User: RibT, from Lactobacillaceae, presents a site where acidic and basic side chains mix with exposed backbone and nonpolar patches. How can an antibody Fv cover such a surface while giving the polar groups partners to replace water?

The target is: MLVKYRDDYEKTTMGLLSFLPDFHNMKHLKAEMDWYTDGSGRQMYLWRNNHNQFTGVVGFELEDQFVLIRLLVLSPQERNDSTRKAILDAVAELFPEKRVMGTIATTPMIMRWRNIDGH

The starting Fv is: VH: QVQLVQSGAEVKKPGASVKVSCKASGYTFIKHAINWMRQAPGQGLEWMGWINARADDRTYADKFQGRVTFTLDTSISTAYMELSRLRSDDTAVYYCARTSSTAIGPYLKYWGQGTLVTVSS VL: DVVMTQSPLSLPVTLGQPASISCRSSQSLLESDGITLLHWYLQKPGQSPQLLIYLVSNRASGVPDRFSGSGSGTDFTLKISRVEAEDVGVYYCMQTTYKDKTFGQGTKLEIK

Computed backbone of the complex, before any changes:
Amino acid sequence: MLVKYRDDYEKTTMGLLSFLPDFHNMKHLKAEMDWYTDGSGRQMYLWRNNHNQFTGVVGFELEDQFVLIRLLVLSPQERNDSTRKAILDAVAELFPEKRVMGTIATTPMIMRWRNIDGH
Amino acid sequence: QVQLVQSGAEVKKPGASVKVSCKASGYTFIKHAINWMRQAPGQGLEWMGWINARADDRTYADKFQGRVTFTLDTSISTAYMELSRLRSDDTAVYYCARTSSTAIGPYLKYWGQGTLVTVSS
Amino acid sequence: DVVMTQSPLSLPVTLGQPASISCRSSQSLLESDGITLLHWYLQKPGQSPQLLIYLVSNRASGVPDRFSGSGSGTDFTLKISRVEAEDVGVYYCMQTTYKDKTFGQGTKLEIK
């Protein structure tokens, strides 16, 4: 299930984001965290699995017509299409009047997700 | 099976308010938005806006901003549309419709039966 | 707001003949990902609107294959290959691409 970011999740969120190479640098990681918390149209959610563990983070921007997925990071044991589908399905359910879209970097994941959702 | 059942016809005087209900069944109510449309006698369809309970989010068409309010009662799977300061040209059939969520975007598949609201002096 | 313009507004047709309805938008409905949120509805006399076609060309469940949709950008067409008596009603195009959703004016199809 998706859980909206709160400041008491900061350590857990930073731990998950550090799976991304760009965030091995603490300056980059802190800048990313600050960017999501500085704007009203930017949100982070944590993914809590069926064992009540936080194993992922999804970060996105809200526009009038779409949700722009900027990042989706998973712990190694949950890096699969089934988990990505579950997270993206849950984002779409949060914003049923918006279309889920990707950046240049995330578009391949979004296109794969749409193909799994089928016809 | 998805159903949207609306409240019965209403007769109102100019300046009053009306509240139309839309009771949903056959799906998880909070997972889908409810759209509201109206159709004046002999006229076309007009979109009024939508409401989404899960994100506590709603949008009103510019024409109705300030006069229309959308609410939900999730305990009974019911959406409400309230239109205030009624005028005679608000006489119409009012429809609710559920957004069909897809990865590729919204469209309206399931419609209520309509509620006639008559505003007469 | 995006204006949706239908043509013709009144369409008398002989049973068994083809029919074609045009819908034009004042702005492109094509998104950067190639998706076009243009839909067609039929409102039969005394009934609620019913979905015929979604996303330009996809028939809704239960819609006969004599109905087809096509188009791109700003120009869209609904075709009925052979009109039947149950096709009588008012046809609407609708865009859900933009924040304010808009319908065309409607095309009333009648049997001559």

Expert: A ranked series of variants offers clues. The structures are computed, and every effect on binding is a judgment drawn from a model's assessment of the interface, with nothing measured. Numbering runs sequentially along each chain rather than by an antibody scheme. Binder residues carry VH or VL, and the rest belong to RibT.

User: The start is our baseline. What does VL K101V do?

Expert: It is predicted to be deleterious. This CDR-L3 substitution trades a long, charged side chain for a short, nonpolar one. Neither the start nor the variant is placed reliably on RibT, so contacts cannot say why.

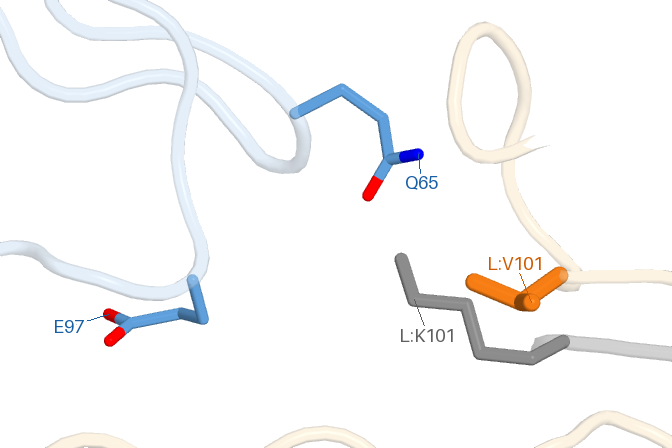
VL K101V is shown near Q65 and E97, with the old side chain gray, the new one orange and target residues blue. Each close-up shows one of several predicted models, with close polar atoms joined by dashes; the text counts only contacts that most of the models share.

User: And VH N52R?

Expert: The design is less likely to bind, by the model. A small amide in CDR-H2 becomes a bulky cation, and the binding geometry stays uncertain.

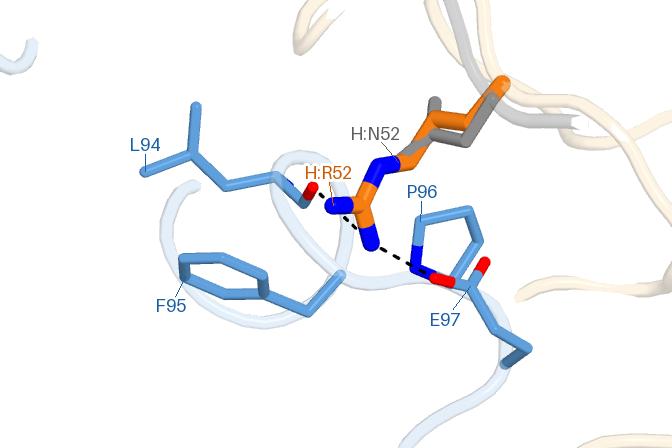
VH N52R is shown with target L94, F95, P96 and E97.

User: What about VH W50I?

Expert: The prediction is deleterious. CDR-H2 loses a broad aromatic ring, though without a dependable pose no particular contact can be blamed.

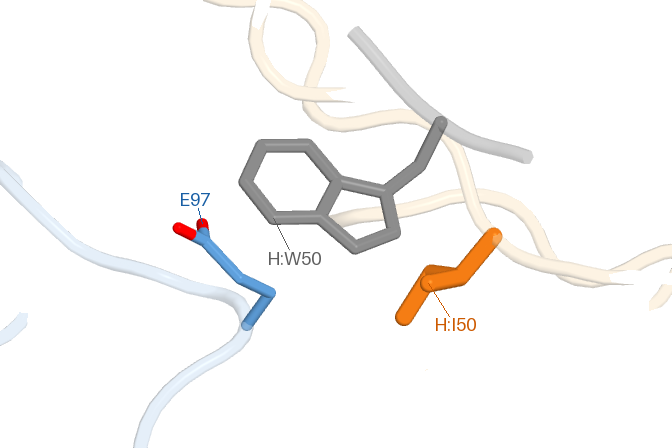
VH W50I appears beside target E97.

User: How does VL Y98Q fare?

Expert: By the model, binding becomes less likely. An amide replaces an aromatic ring in CDR-L3, and the interface remains unresolved.

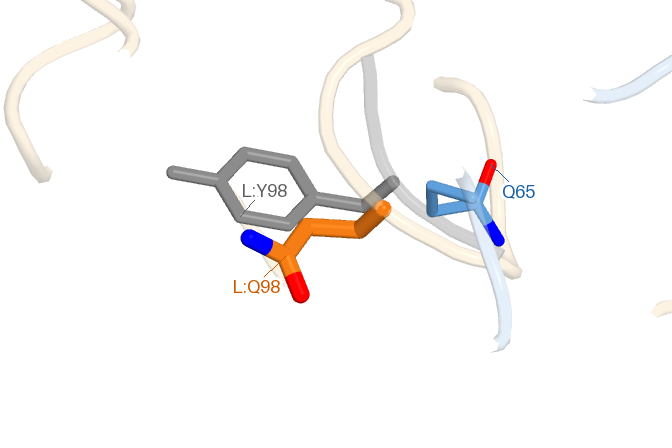
VL Y98Q appears beside target Q65.

User: What if VH D57Y and VL D33E come together?

Expert: The pair is predicted to be deleterious. One removes an acid from CDR-H2 and the other lengthens an acid in CDR-L1. Their effects cannot be separated, and no trustworthy pose emerges.

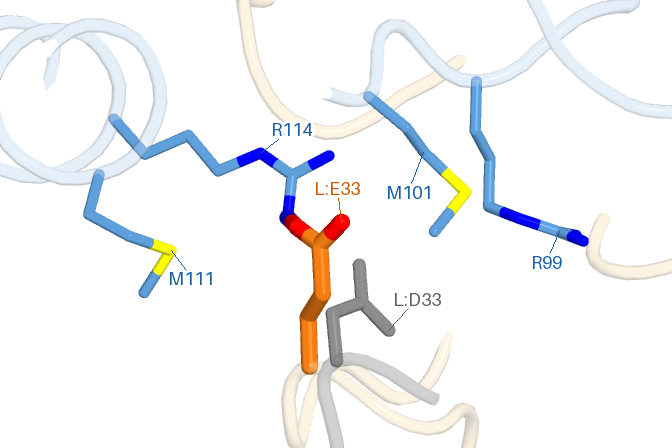
VL D33E is shown with target R99, M101, M111 and R114.

User: And VH K31Y?

Expert: This design is also less likely to bind, by the model. CDR-H1 exchanges a positive charge for a ring, with placement too uncertain to interpret. The start remains the baseline.

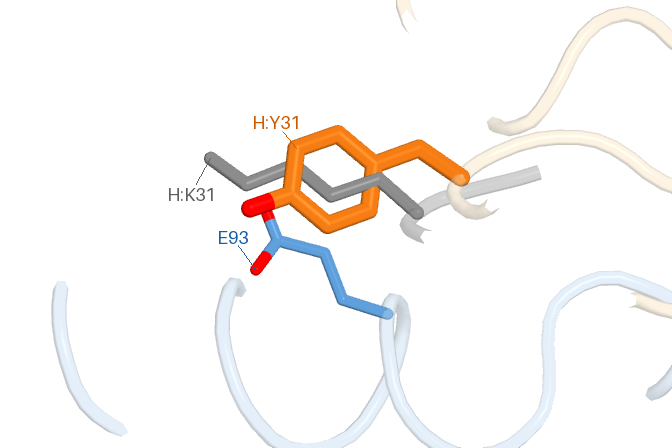
VH K31Y appears beside target E93.

User: What about VH S101R with VL T97N?

Expert: Together they are predicted to be beneficial, and both enter the baseline. The previously unsettled Fv now takes a defined position. In CDR-H3, VH R101 rests against A92 and hydrogen bonds to the backbone of P96 and K98. In CDR-L3, VL N97 hydrogen bonds to R99. Arginine's reach and hydrogen bond donors plausibly suit a loop with exposed carbonyls, but this design cannot credit either substitution alone.

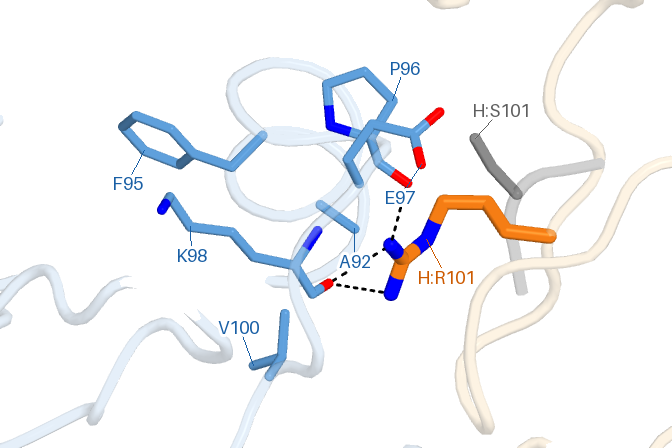
VH S101R is shown with target A92, P96, K98 and their neighbors.

User: What does VH N35P do?

Expert: It is predicted to be deleterious and is not kept. VH N35 in CDR-H1 hydrogen bonds to E97, whereas the proline variant has no reliable placement. Proline lacks the side-chain amide and constrains the backbone, and either could matter.

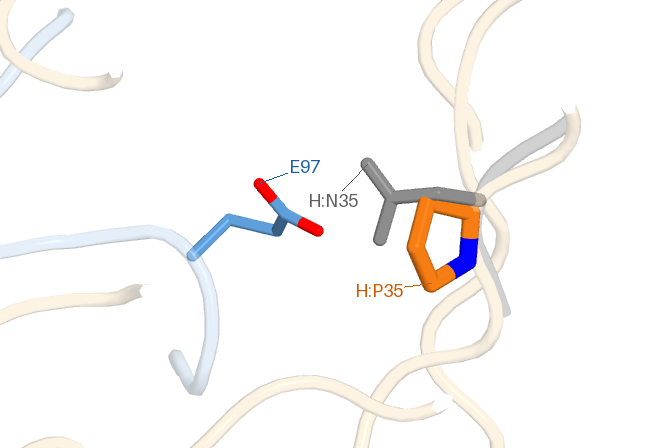
VH N35P appears beside target E97.

User: How about VH A103R?

Expert: The model makes this design more likely to bind, so it becomes the baseline. Alanine at this CDR-H3 position touches W113 and R114. Arginine keeps those contacts, forms salt bridges with D89 and D117, and hydrogen bonds to the W113 backbone. It also lies against K85, a like charge, but the acidic partners seem to outweigh that repulsion. Elsewhere, VH A55 meets F95, while VH R101 leaves A92 and VL Y98 eases away from Q65.

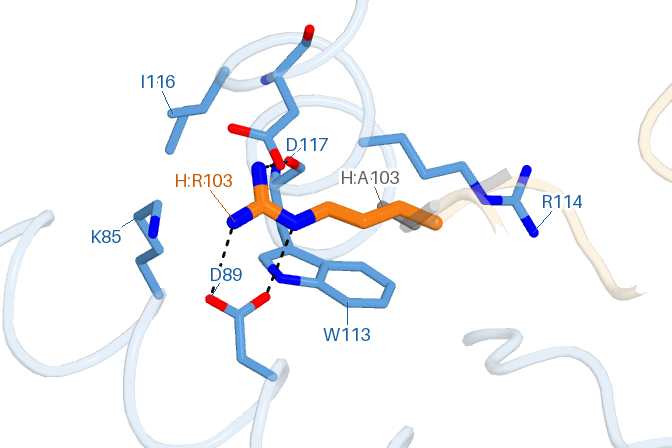
VH A103R is shown with target K85, D89, W113, R114 and D117.

User: And VH R103K, which keeps the charge?

Expert: Lysine is predicted to be deleterious, so arginine stays. The D117 salt bridge, the W113 backbone bond and the packing against W113 and R114 survive, and VH R101 regains A92. However, the D89 bridge disappears while K85 remains close. Arginine's broader charged group probably spans the two acids better.

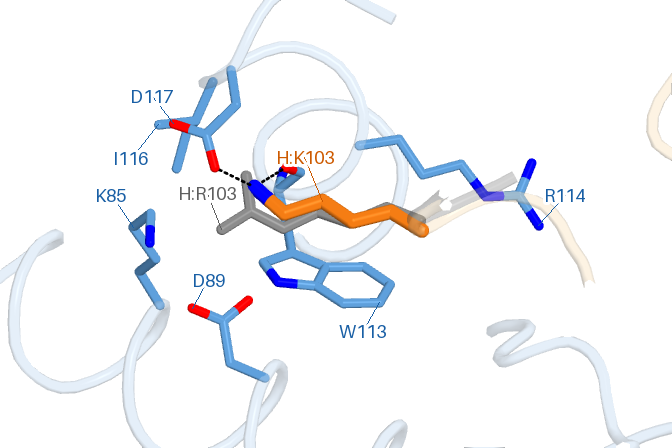
VH R103K is shown with target K85, D89, W113, R114 and D117.

User: What happens with VL Y98L?

Expert: It is predicted to be beneficial and is carried forward. Tyrosine and leucine both only graze Q65, so local contacts do not explain it. Farther off, VH I104 gains a hydrogen bond from its backbone to R99 and contact with R114, while VL E31 leaves R99. The benefit may be indirect. Glutamine here is unfavorable in the starting background, so simply removing the ring may not suffice.

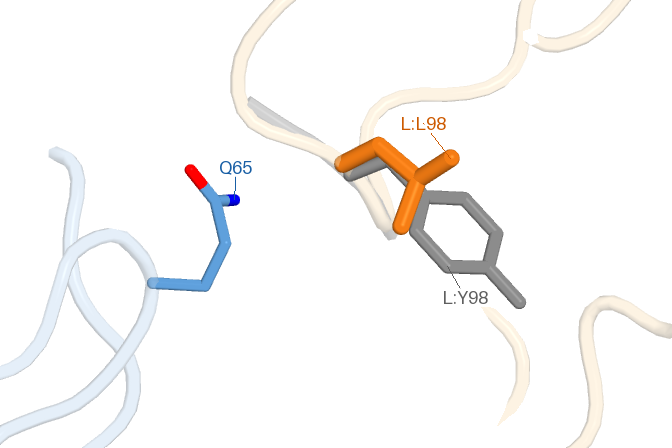
VL Y98L appears beside target Q65.

User: What about VH R54V?

Expert: By the model, this design is far less likely to bind, and the baseline stands. VH R54 in CDR-H2 forms a salt bridge with E93 and leans on L94. Valine retains only the L94 contact, and VH I104 loses touch with R114.

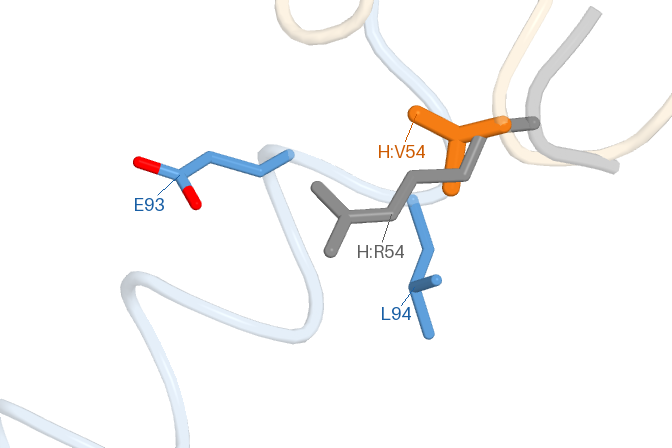
VH R54V is shown with target E93 and L94.

User: And VH R54L?

Expert: Leucine is predicted to be beneficial and joins the baseline. It also gives up the salt bridge, but it sits against both E93 and L94. VL K99 gains contact with D64, while VH R103 stops packing against K85. Taken together, the variants suggest that reach and shape matter more than charge here: arginine and leucine engage both helix residues, while the shorter, beta-branched valine does not.

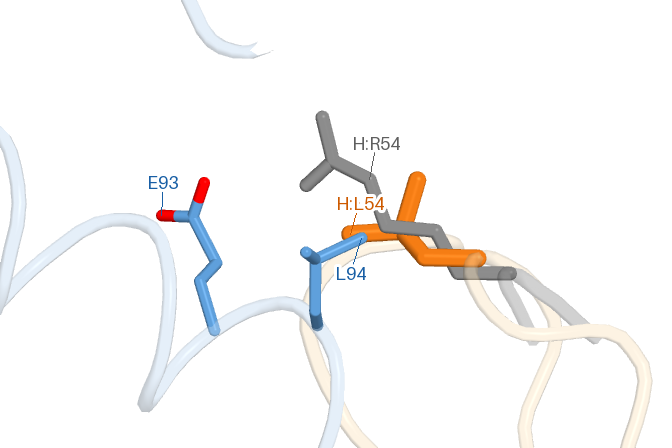
VH R54L is shown with target E93 and L94.

User: What does VH R101G do?

Expert: It makes binding less likely, by the model, so arginine is retained. In the baseline, VH R101 hydrogen bonds to the backbone of F95, P96 and K98, whereas glycine makes no lasting contact. VH I104 also loses its hold on R99 and R114, and VL I35 leaves R99. New contacts from VL E31 and VL N97 to R99, and from VL D33 to R114, apparently do not compensate. The arginine may help seat the whole of CDR-H3.

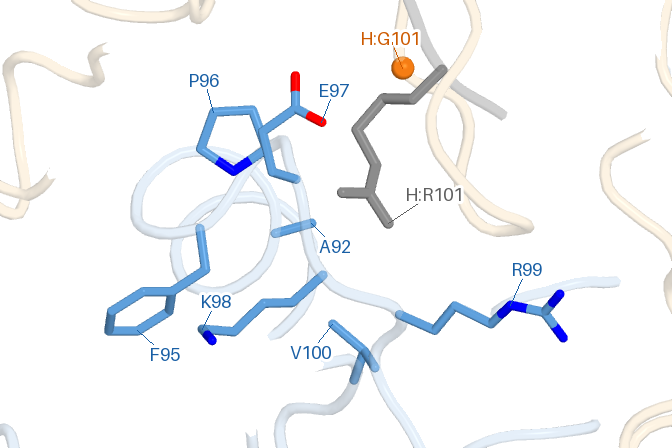
VH R101G is shown with target F95, P96, K98 and their neighbors.

User: How does VL D100P fare?

Expert: The prediction is about neutral, and the baseline is unchanged. Neither residue at this CDR-L3 position engages RibT consistently. Neighboring VL K99 loses its contact with D64 and its backbone hydrogen bond to Q65, at little apparent net cost.

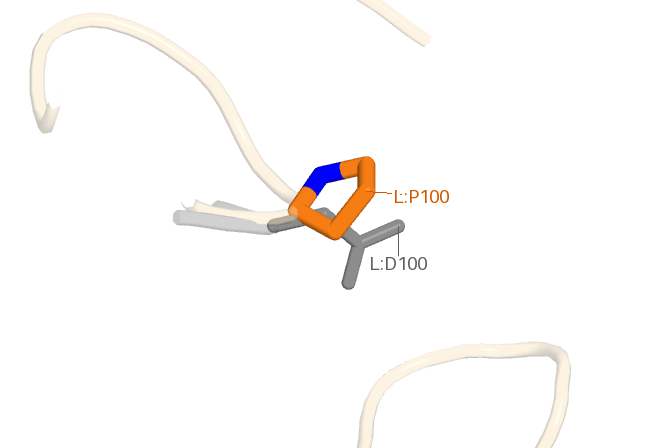
VL D100P is shown with no target residue near enough to draw.

User: And VH R101V with VL L98H?

Expert: The pair is predicted to be strongly deleterious, and neither is kept. VH V101 touches A92 and P96, but its side chain cannot make arginine's hydrogen bonds to the target loop. VL H98 keeps the backbone bond to Q65 that leucine makes. R99 loses VH I104 and VL I35 as partners and gains VL E31 and VL N97, while the VH R103 backbone bonds to R114. The resemblance to the glycine variant points toward the missing arginine, though histidine may share the blame.

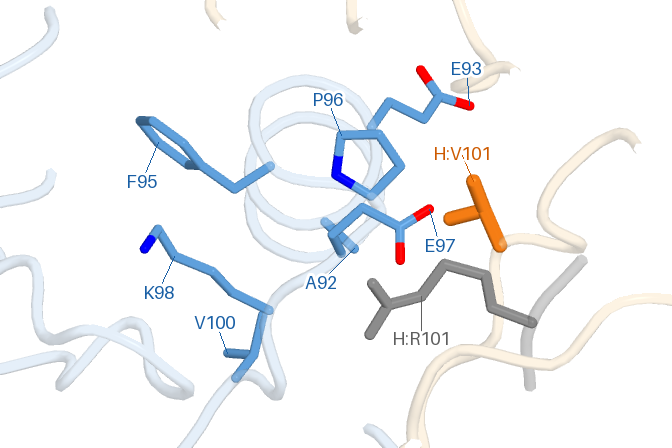
VH R101V is shown with target A92, F95, P96, K98 and their neighbors.

User: Which design ranks highest overall?

Expert: The one carrying VH R54L, VH S101R, VH A103R, VL T97N and VL Y98L. By the model, it is far more likely to bind than the start, and its interface is confidently predicted.

Its sequence is: VH: QVQLVQSGAEVKKPGASVKVSCKASGYTFIKHAINWMRQAPGQGLEWMGWINALADDRTYADKFQGRVTFTLDTSISTAYMELSRLRSDDTAVYYCARTSRTRIGPYLKYWGQGTLVTVSS VL: DVVMTQSPLSLPVTLGQPASISCRSSQSLLESDGITLLHWYLQKPGQSPQLLIYLVSNRASGVPDRFSGSGSGTDFTLKISRVEAEDVGVYYCMQTNLKDKTFGQGTKLEIK

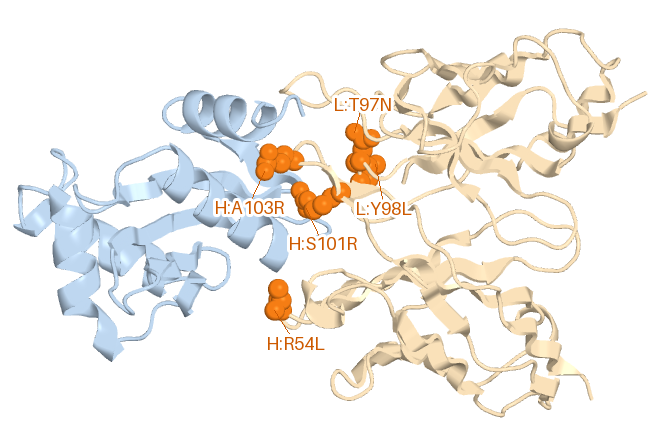
The whole complex shows RibT in pale blue and the Fv in pale orange, with side chains that differ from the start as orange spheres.

User: So what does this target want from a binder?

Expert: The predictions favor arginine at VH 101, donating hydrogen bonds to the backbone of the F95 to K98 loop, and at VH 103, pairing with D89 beside W113 and R114. They favor leucine at VH 54 to cover E93 and L94, and at VL 98 for less obvious reasons.

Unchanged residues carry much of the remaining modelled interface. E97 takes hydrogen bonds from VH N35 and VH T99, with VH W50 alongside. VH K31 pairs with E93, VH N52 bonds to the L94 backbone, and VL D33 bridges R99 and R114. Q65 is held by VL K101 and the CDR-L3 backbone. These roles may explain why several early substitutions fare poorly, although those designs lack reliable poses.

The predictions argue against glycine or, less cleanly, valine at VH 101, lysine at VH 103, valine at VH 54 and proline at VH 35. They favor keeping the polar partners of E97 and Q65, and choosing side chains by reach and hydrogen bonding geometry as well as by charge.